# Nanobody mutations against an archaeal Lrp/AsnC family transcription regulator

Target, an archaeal Lrp/AsnC family transcription regulator: MVVDHARLGFTNHVFMGVDALPERYLDVGKEFRKVPEIRHAWSSSGDHMFMLELLARDNDHLQDVSDRIRKIAGVTRICPAVVKEALKGEV

Starting nanobody, numbered sequentially along its chain: QVQLQESGGGLVQAGGSLRLSCAASGNVSSILYMGWYRQAPGKEREFVAGILRGGRTYYADSVKGRFTISRDNAKNTVYLQMNSLKPEDTAVYYCAVLSSDRGSNPDMLDYWGQGTQVTVSS

Predicted structure:
Amino acid sequence: MVVDHARLGFTNHVFMGVDALPERYLDVGKEFRKVPEIRHAWSSSGDHMFMLELLARDNDHLQDVSDRIRKIAGVTRICPAVVKEALKGEV
Amino acid sequence: QVQLQESGGGLVQAGGSLRLSCAASGNVSSILYMGWYRQAPGKEREFVAGILRGGRTYYADSVKGRFTISRDNAKNTVYLQMNSLKPEDTAVYYCAVLSSDRGSNPDMLDYWGQGTQVTVSS
């Protein structure tokens, strides 16, 4: 059986803090609907205005998702913290 | 679904105070943020103040030191205490929430009240 890289894929659970201009909070939150890799979003009492849970296949995918989030008008900072899920390698 | 009911608007003289309330009902556990916005005649709607679910607050520069946003979690109600009111504060004030549906994609939905008029006479 031929196993391509996507089938062996790593699922990276990434928690990302996102900060935004306060006047843009509502609109930034609505823009997250356009980012299908976002599984959950919540507000936090911590250092960030949003906390996101993302899934990404690999670091290149994570960079693409991060760039799309960073480009949302009003986003001022993103702070990813990767929590990797180990996937068993296969043939 | 979130429904919002604003109250507390009215006519007040410059230097006076008003307290706005916004009571949320329906799926209130999904609310991430509650905020106040205002729109004066002929102007775009602008941000006034907001409060995150965790309690952190934010203010537009034009209202800092005069307005205070607060929340009563037991009543799912947010308040805007407006002190030292100026004629420039005259506007329709809207309560808005951002909620997060816990479905497979984050469905960030905004809900708006119908607005309450605040008029500050000189």

All structures and binding changes described here are computational predictions, not measurements.

## Design 1: L98M

L98M, in the nanobody's CDR3, is predicted to boost binding and becomes the current lead. Methionine retains leucine's contacts with target helix residues Y25, L26 and G29 but loses target F50. Binder P106 also shifts from target I38 and R39 to R33. Both side chains suit a hydrophobic site, and the contacts do not explain the gain.

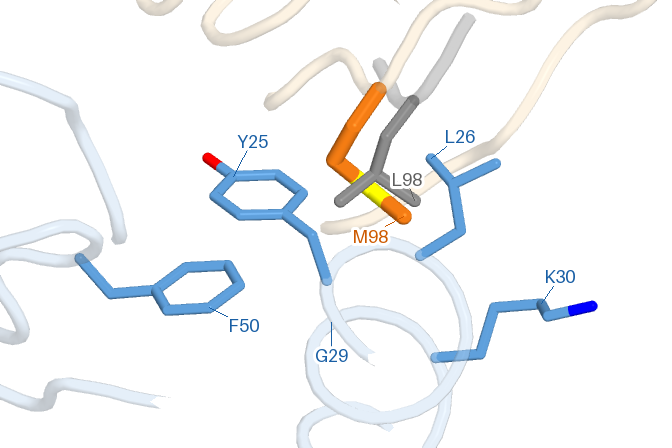
L98M beside target Y25, L26, G29 and F50, with the old side chain gray, the new one orange and target residues blue. Each close-up shows one of several predicted models, with close polar atoms joined by dashes; a bond that most other predictions lack is treated as absent in the text.

## Design 2: R56Q and Y58G

The CDR2 mutations R56Q and Y58G bring a large predicted loss and are discarded. Binder R56 hydrogen-bonds to the backbone of target G46, whereas glutamine only grazes target M49. Glycine removes the ring that covers target P22 and M49. Either loss could be responsible.

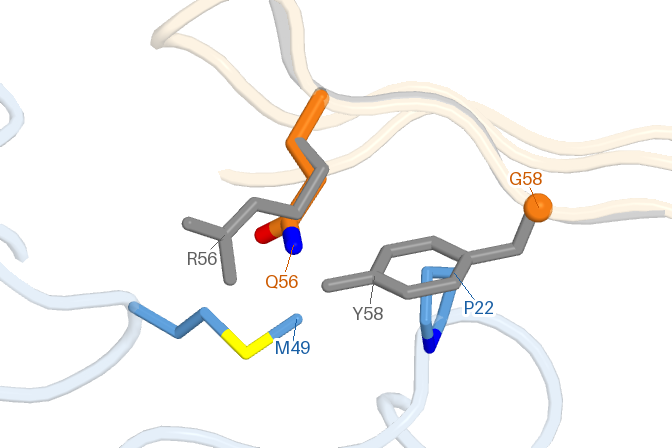
R56Q and Y58G near target P22 and M49, with the old binder superimposed on the new pose.

## Design 3: Y33R and L52F

Predicted affinity decreases sharply with Y33R in CDR1 and L52F in CDR2, so neither is retained. In the current lead, binder Y33 lies against target Y25 and L26, and binder L52 against Y25 and M49. The variant cannot be placed reliably, leaving its contacts unknown. Added charge or bulk may disrupt this largely nonpolar patch.

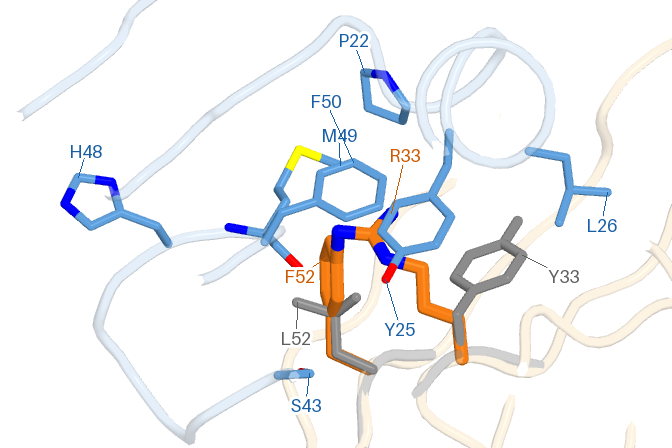
Y33R and L52F near target Y25, L26 and M49, with the variant superimposed on the earlier pose.

## Design 4: G54P and P106T

G54P in CDR2 and P106T in CDR3 are together predicted to be harmless, but offer no gain and are not kept. Proline at 54 turns glancing contact into closer packing along the target's S43–S45 loop, while threonine at 106 loosens the contact with target R33. These changes may cancel, or both may be minor.

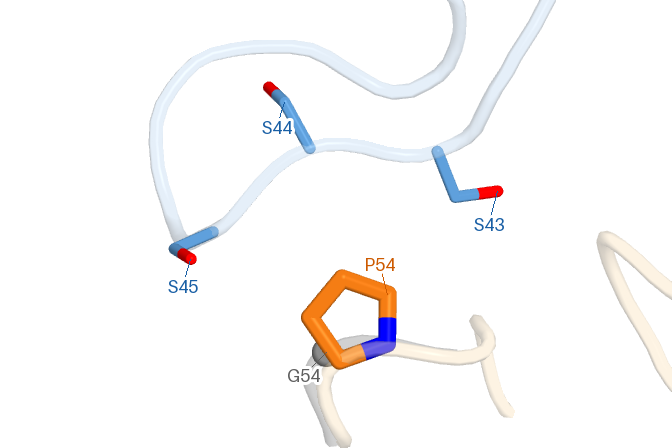
G54P beside target S43, S44 and S45.

## Design 5: P106D

P106D leaves predicted affinity essentially unchanged, and the current lead stands. Proline rests against target R33, but aspartate forms no lasting contact despite its complementary charge. Binder L52 also loses target M49. The proline's contact with R33 appears dispensable.

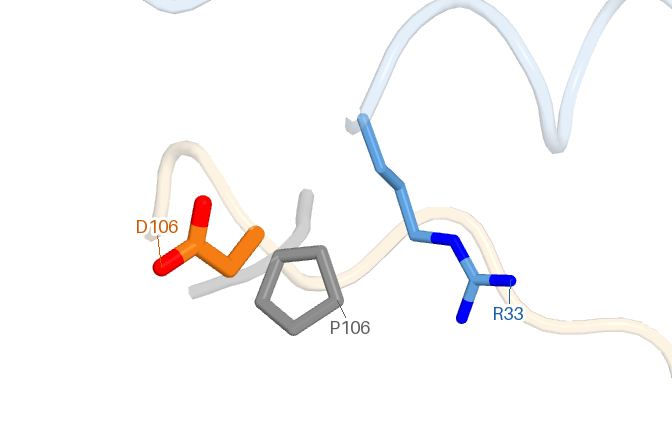
P106D near target R33.

## Design 6: Y33R

Y33R alone is strongly disfavored by the calculation and is dropped. The tyrosine's contacts with target Y25 and L26 give way to an uncertain binding pose. A charged, flexible arginine is probably a poor substitute for a ring on this surface. This mutation could account for the loss in design 3, leaving the effect of L52F unresolved.

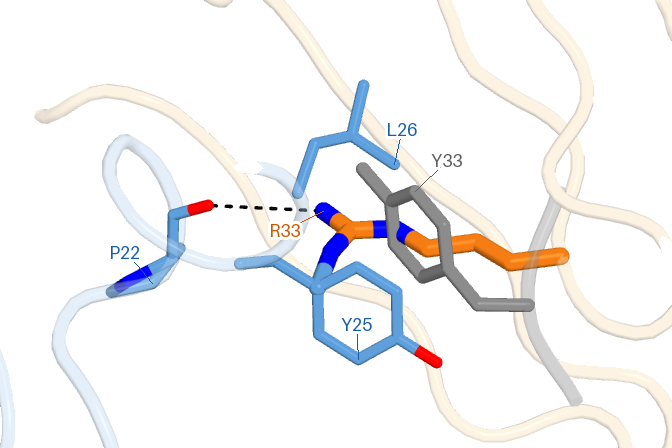
Y33R near target P22, Y25 and L26.

## Design 7: L109H

The CDR3 mutation L109H is predicted to be neutral and is not adopted. Leucine only brushes target R33, and histidine has no persistent partner on the target, consistent with a peripheral position.

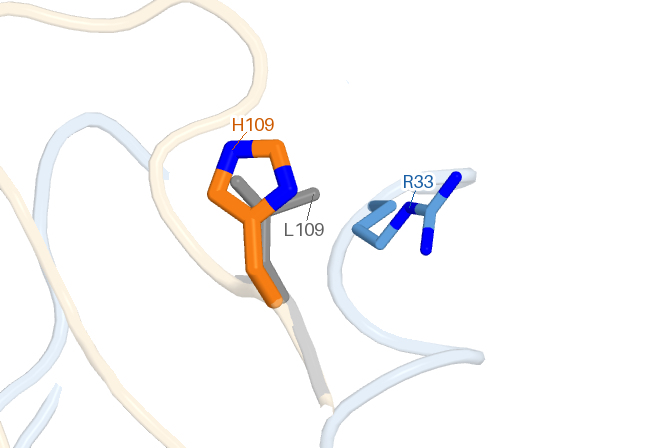
L109H near target R33.

## Design 8: S100F and M108F

Predicted affinity increases with S100F and M108F, both in CDR3, and the pair joins M98 in the current lead. At binder position 100, serine's hydrogen bond to the target A41 backbone is traded for aromatic packing along strand residues R39, H40 and A41. At 108, phenylalanine keeps methionine's contacts with target G29, F32 and A41 and its backbone hydrogen bond to R33. It gains I38 while giving up packing against R33 and F50. Binder P106 moves from target R33 to R39.

The rings plausibly bury more surface along the strand and between strand and helix, although their contributions cannot be separated.

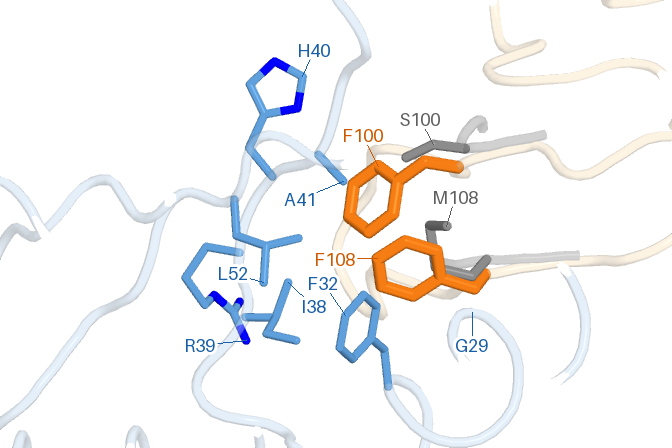
S100F and M108F among target G29, F32, I38, R39, H40 and A41.

## Design 9: G54T and F108N

G54T with F108N is predicted to diminish binding, and the current lead is unchanged. Threonine, like glycine, only skims the target's serine loop. Asparagine hydrogen-bonds to the target G29 backbone but gives up the ring's nonpolar contacts and the backbone bond to R33. Binder F100 and P106 also lose target R39, with P106 returning to R33. Placing a small polar group in a hydrophobic site is the likelier cause.

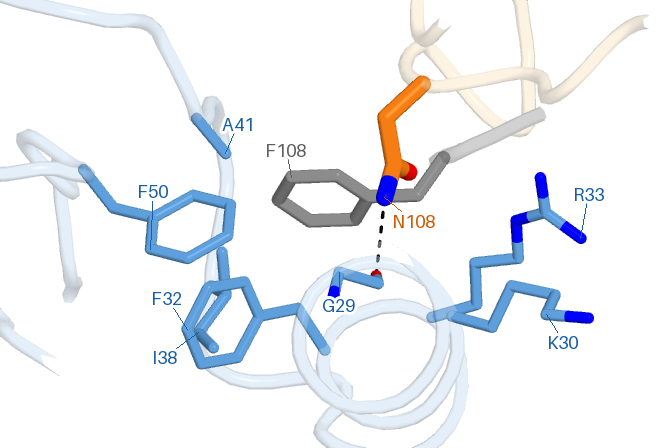
F108N near target G29, F32, I38 and A41.

## Design 10: D107V and D110S

Together, the CDR3 mutations D107V and D110S have little predicted effect and are not carried forward. Valine sits more closely against target R33 than aspartate does, while serine forfeits D110's salt bridges to target K30 and R33. These ion pairs may be worth little because of exposure to water, or the valine may compensate.

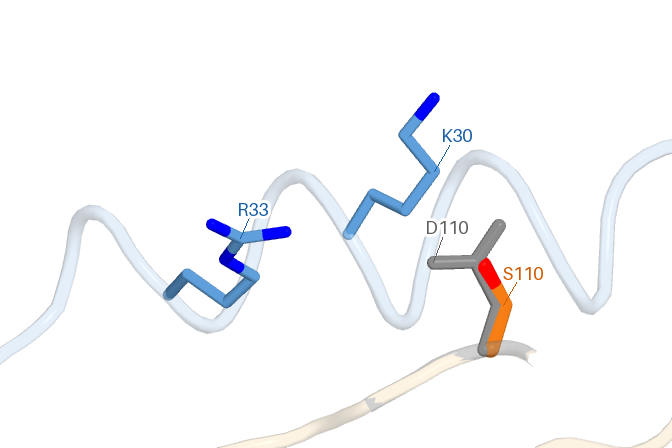
D110S near target K30 and R33.

## Design 11: Y58L and M98L

Y58L combined with the reversion M98L is favored by the calculation and becomes the current lead. Leucine at 58 preserves tyrosine's contacts with target P22 and M49 and adds Y25, while leucine at 98 regains target F50. Binder G54 forms a backbone-to-backbone hydrogen bond with target S43 and binder R56 settles against M49, although binder Y33 loses target L26.

CDR2 may now sit more snugly. Because methionine at 98 is favored in design 1, the reversion could be helpful only in this new context, or could be a cost that Y58L outweighs.

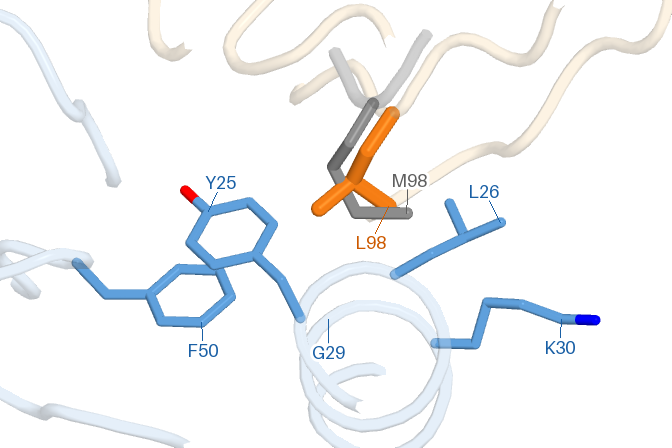
M98L beside target Y25, L26, G29 and F50.

## Design 12: L52S and F100L

A large predicted loss follows L52S and F100L, and both are set aside. Serine gives up leucine's hold on target Y25 and M49, making only faint contacts. Leucine at 100 still reaches target H40 and A41 but not R39, and binder L32 loses target W42. New hydrogen bonds, from binder R56 to target G46 and binder S104 to target R39, apparently cannot offset the reduced hydrophobic burial.

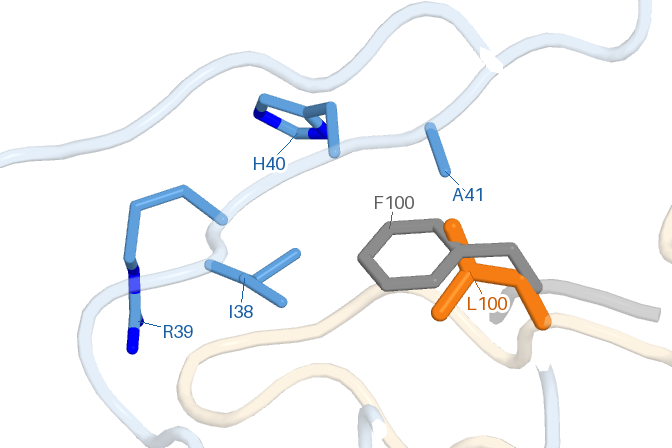
F100L beside target R39, H40 and A41.

## Design 13: G54R and L58I

G54R and L58I are jointly predicted to be very harmful and are not kept. Arginine lies against target S44 and S45 but lacks glycine's backbone bond to S43. Isoleucine retains target P22 while losing Y25 and M49, and binder L52 and R56 also lose M49. Bulk at 54 or branching near the backbone at 58 may displace CDR2.

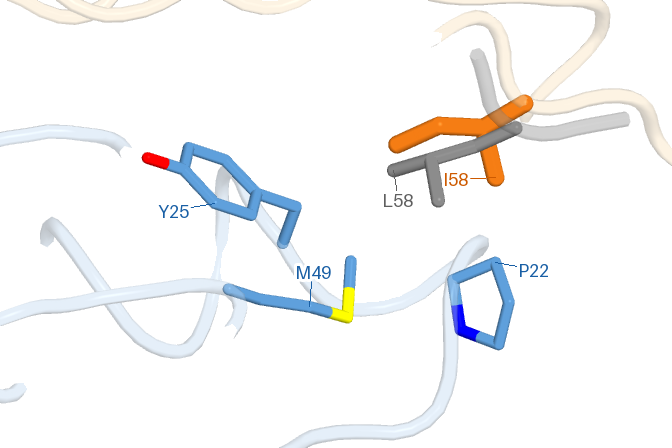
L58I near target P22, Y25 and M49.

## Design 14: L98I and F108Y

With L98I and F108Y, predicted affinity decreases steeply, so the current lead stays. Isoleucine keeps target Y25 and L26 but misses G29 and F50. Tyrosine leaves the site formed by target G29, F32, I38 and A41 and rests against R33. The contacts of binder G54, R56 and F100 with target S43, M49 and R39, respectively, also disappear. Altered branching and an added hydroxyl may each fit poorly in these closely packed sites.

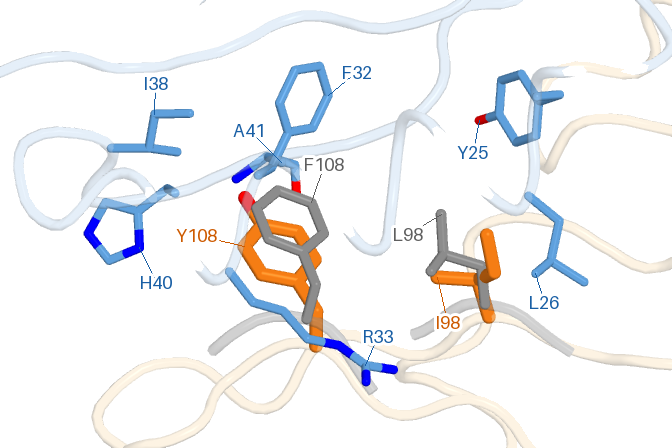
L98I and F108Y near target Y25, L26, F32, R33, I38 and A41.

## Design 15: Y33L and L52I

The calculation disfavors Y33L with L52I, and the pair is dropped. Leucine at 33 keeps target Y25 and adds L26, while isoleucine at 52 still meets Y25 and M49. These direct contacts do not explain the decline. Small shifts elsewhere may contribute, since binder G54 loses its bond to target S43 and binder P106 loses R39.

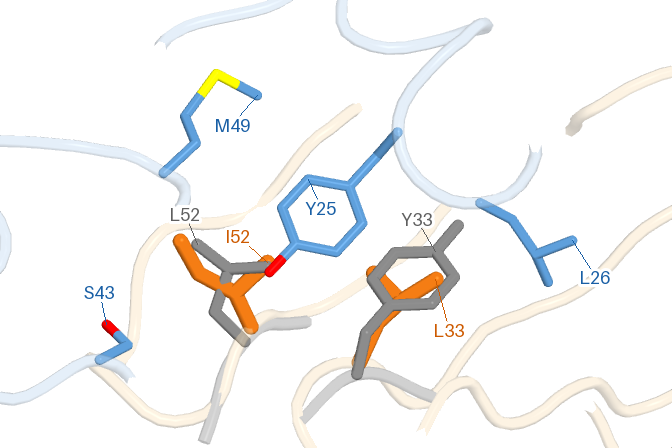
Y33L and L52I beside target Y25, L26 and M49.

## Design 16: L98R and D107E

L98R with D107E is predicted to diminish binding greatly, and neither is adopted. In the current lead, binder L98 nestles among target Y25, L26, G29 and F50, and binder D107 forms a salt bridge with R33. No dependable pose emerges for the variant. Glutamate preserves the charge at 107, so burying arginine at 98 is the more probable cause.

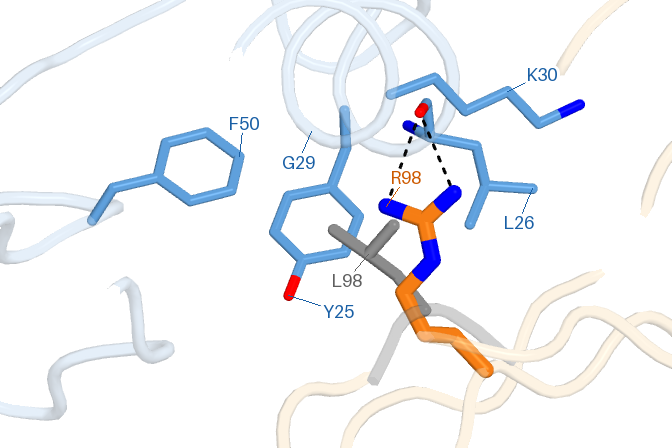
L98R near target Y25, L26, G29 and F50.

## Design 17: L52M and F108Y

L52M and F108Y produce a large predicted loss and are discarded. Methionine preserves the contacts with target Y25 and M49. Tyrosine keeps target G29, F32 and A41 and gains a backbone bond to R33, but misses I38. Although binder D107 gains packing against R33, binder L32 loses target A41, and binder R53 and G54 lose their backbone bonds to S43. F108Y accompanies a large loss here and in design 14, which casts suspicion on the hydroxyl without isolating it.

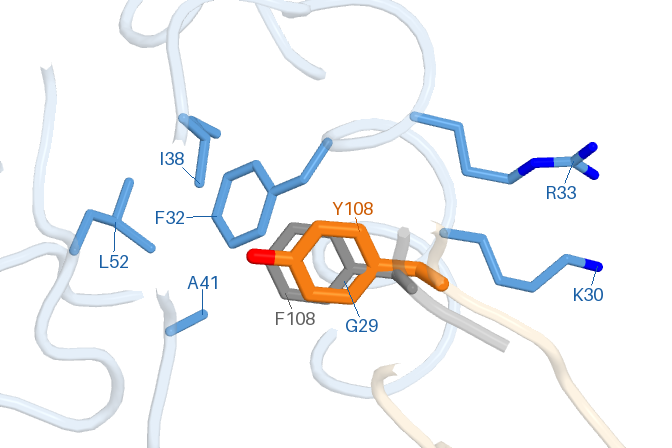
F108Y among target G29, F32, R33, I38 and A41.

## Final design

Design 11 is the best overall, carrying Y58L, S100F and M108F, with position 98 restored to leucine. Its interface is modelled with confidence, and its predicted binding is much stronger than that of the starting nanobody.

Final sequence: QVQLQESGGGLVQAGGSLRLSCAASGNVSSILYMGWYRQAPGKEREFVAGILRGGRTLYADSVKGRFTISRDNAKNTVYLQMNSLKPEDTAVYYCAVLSFDRGSNPDFLDYWGQGTQVTVSS

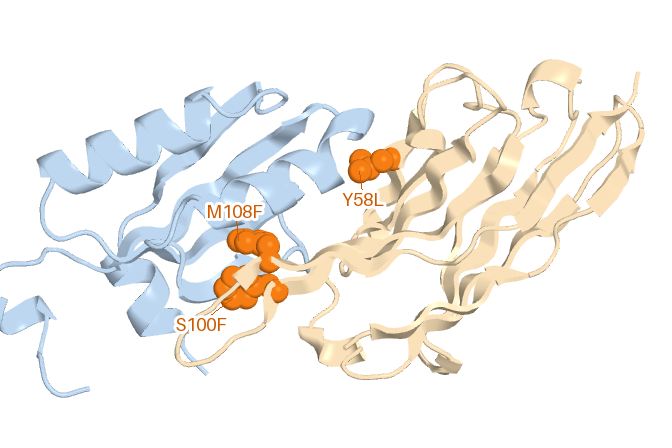
The final complex, with the target pale blue, the binder pale orange and the side chains that differ from the start as orange spheres.

## What the predictions favor

The predictions favor close hydrophobic coverage of the target's helix and neighboring strands. In CDR3, this means leucine or methionine at 98 against target Y25, L26 and G29, phenylalanine at 100 along R39–A41, and phenylalanine at 108 against G29, F32, I38 and A41. Binder Y33, L52 and L58 extend this coverage over target P22, Y25 and M49, while framework Y37, F47 and W112, never varied, meet P22, E23 and L26.

Backbone hydrogen bonds from binder L32, R53 and G54 to target S43 complete the favored arrangement, with glycine or possibly proline suiting position 54. Positions 106, 107, 109 and 110 appear more tolerant, even when salt bridges are lost.

The clearest single mutation to avoid is Y33R. Evidence from paired mutations also argues against arginine at 54 or 98, serine at 52, glycine at 58, asparagine or tyrosine at 108, and isoleucine at 52, 58 or 98. Across the core, the calculation favors nonpolar side chains of the right shape, and even conservative swaps can accompany large predicted losses.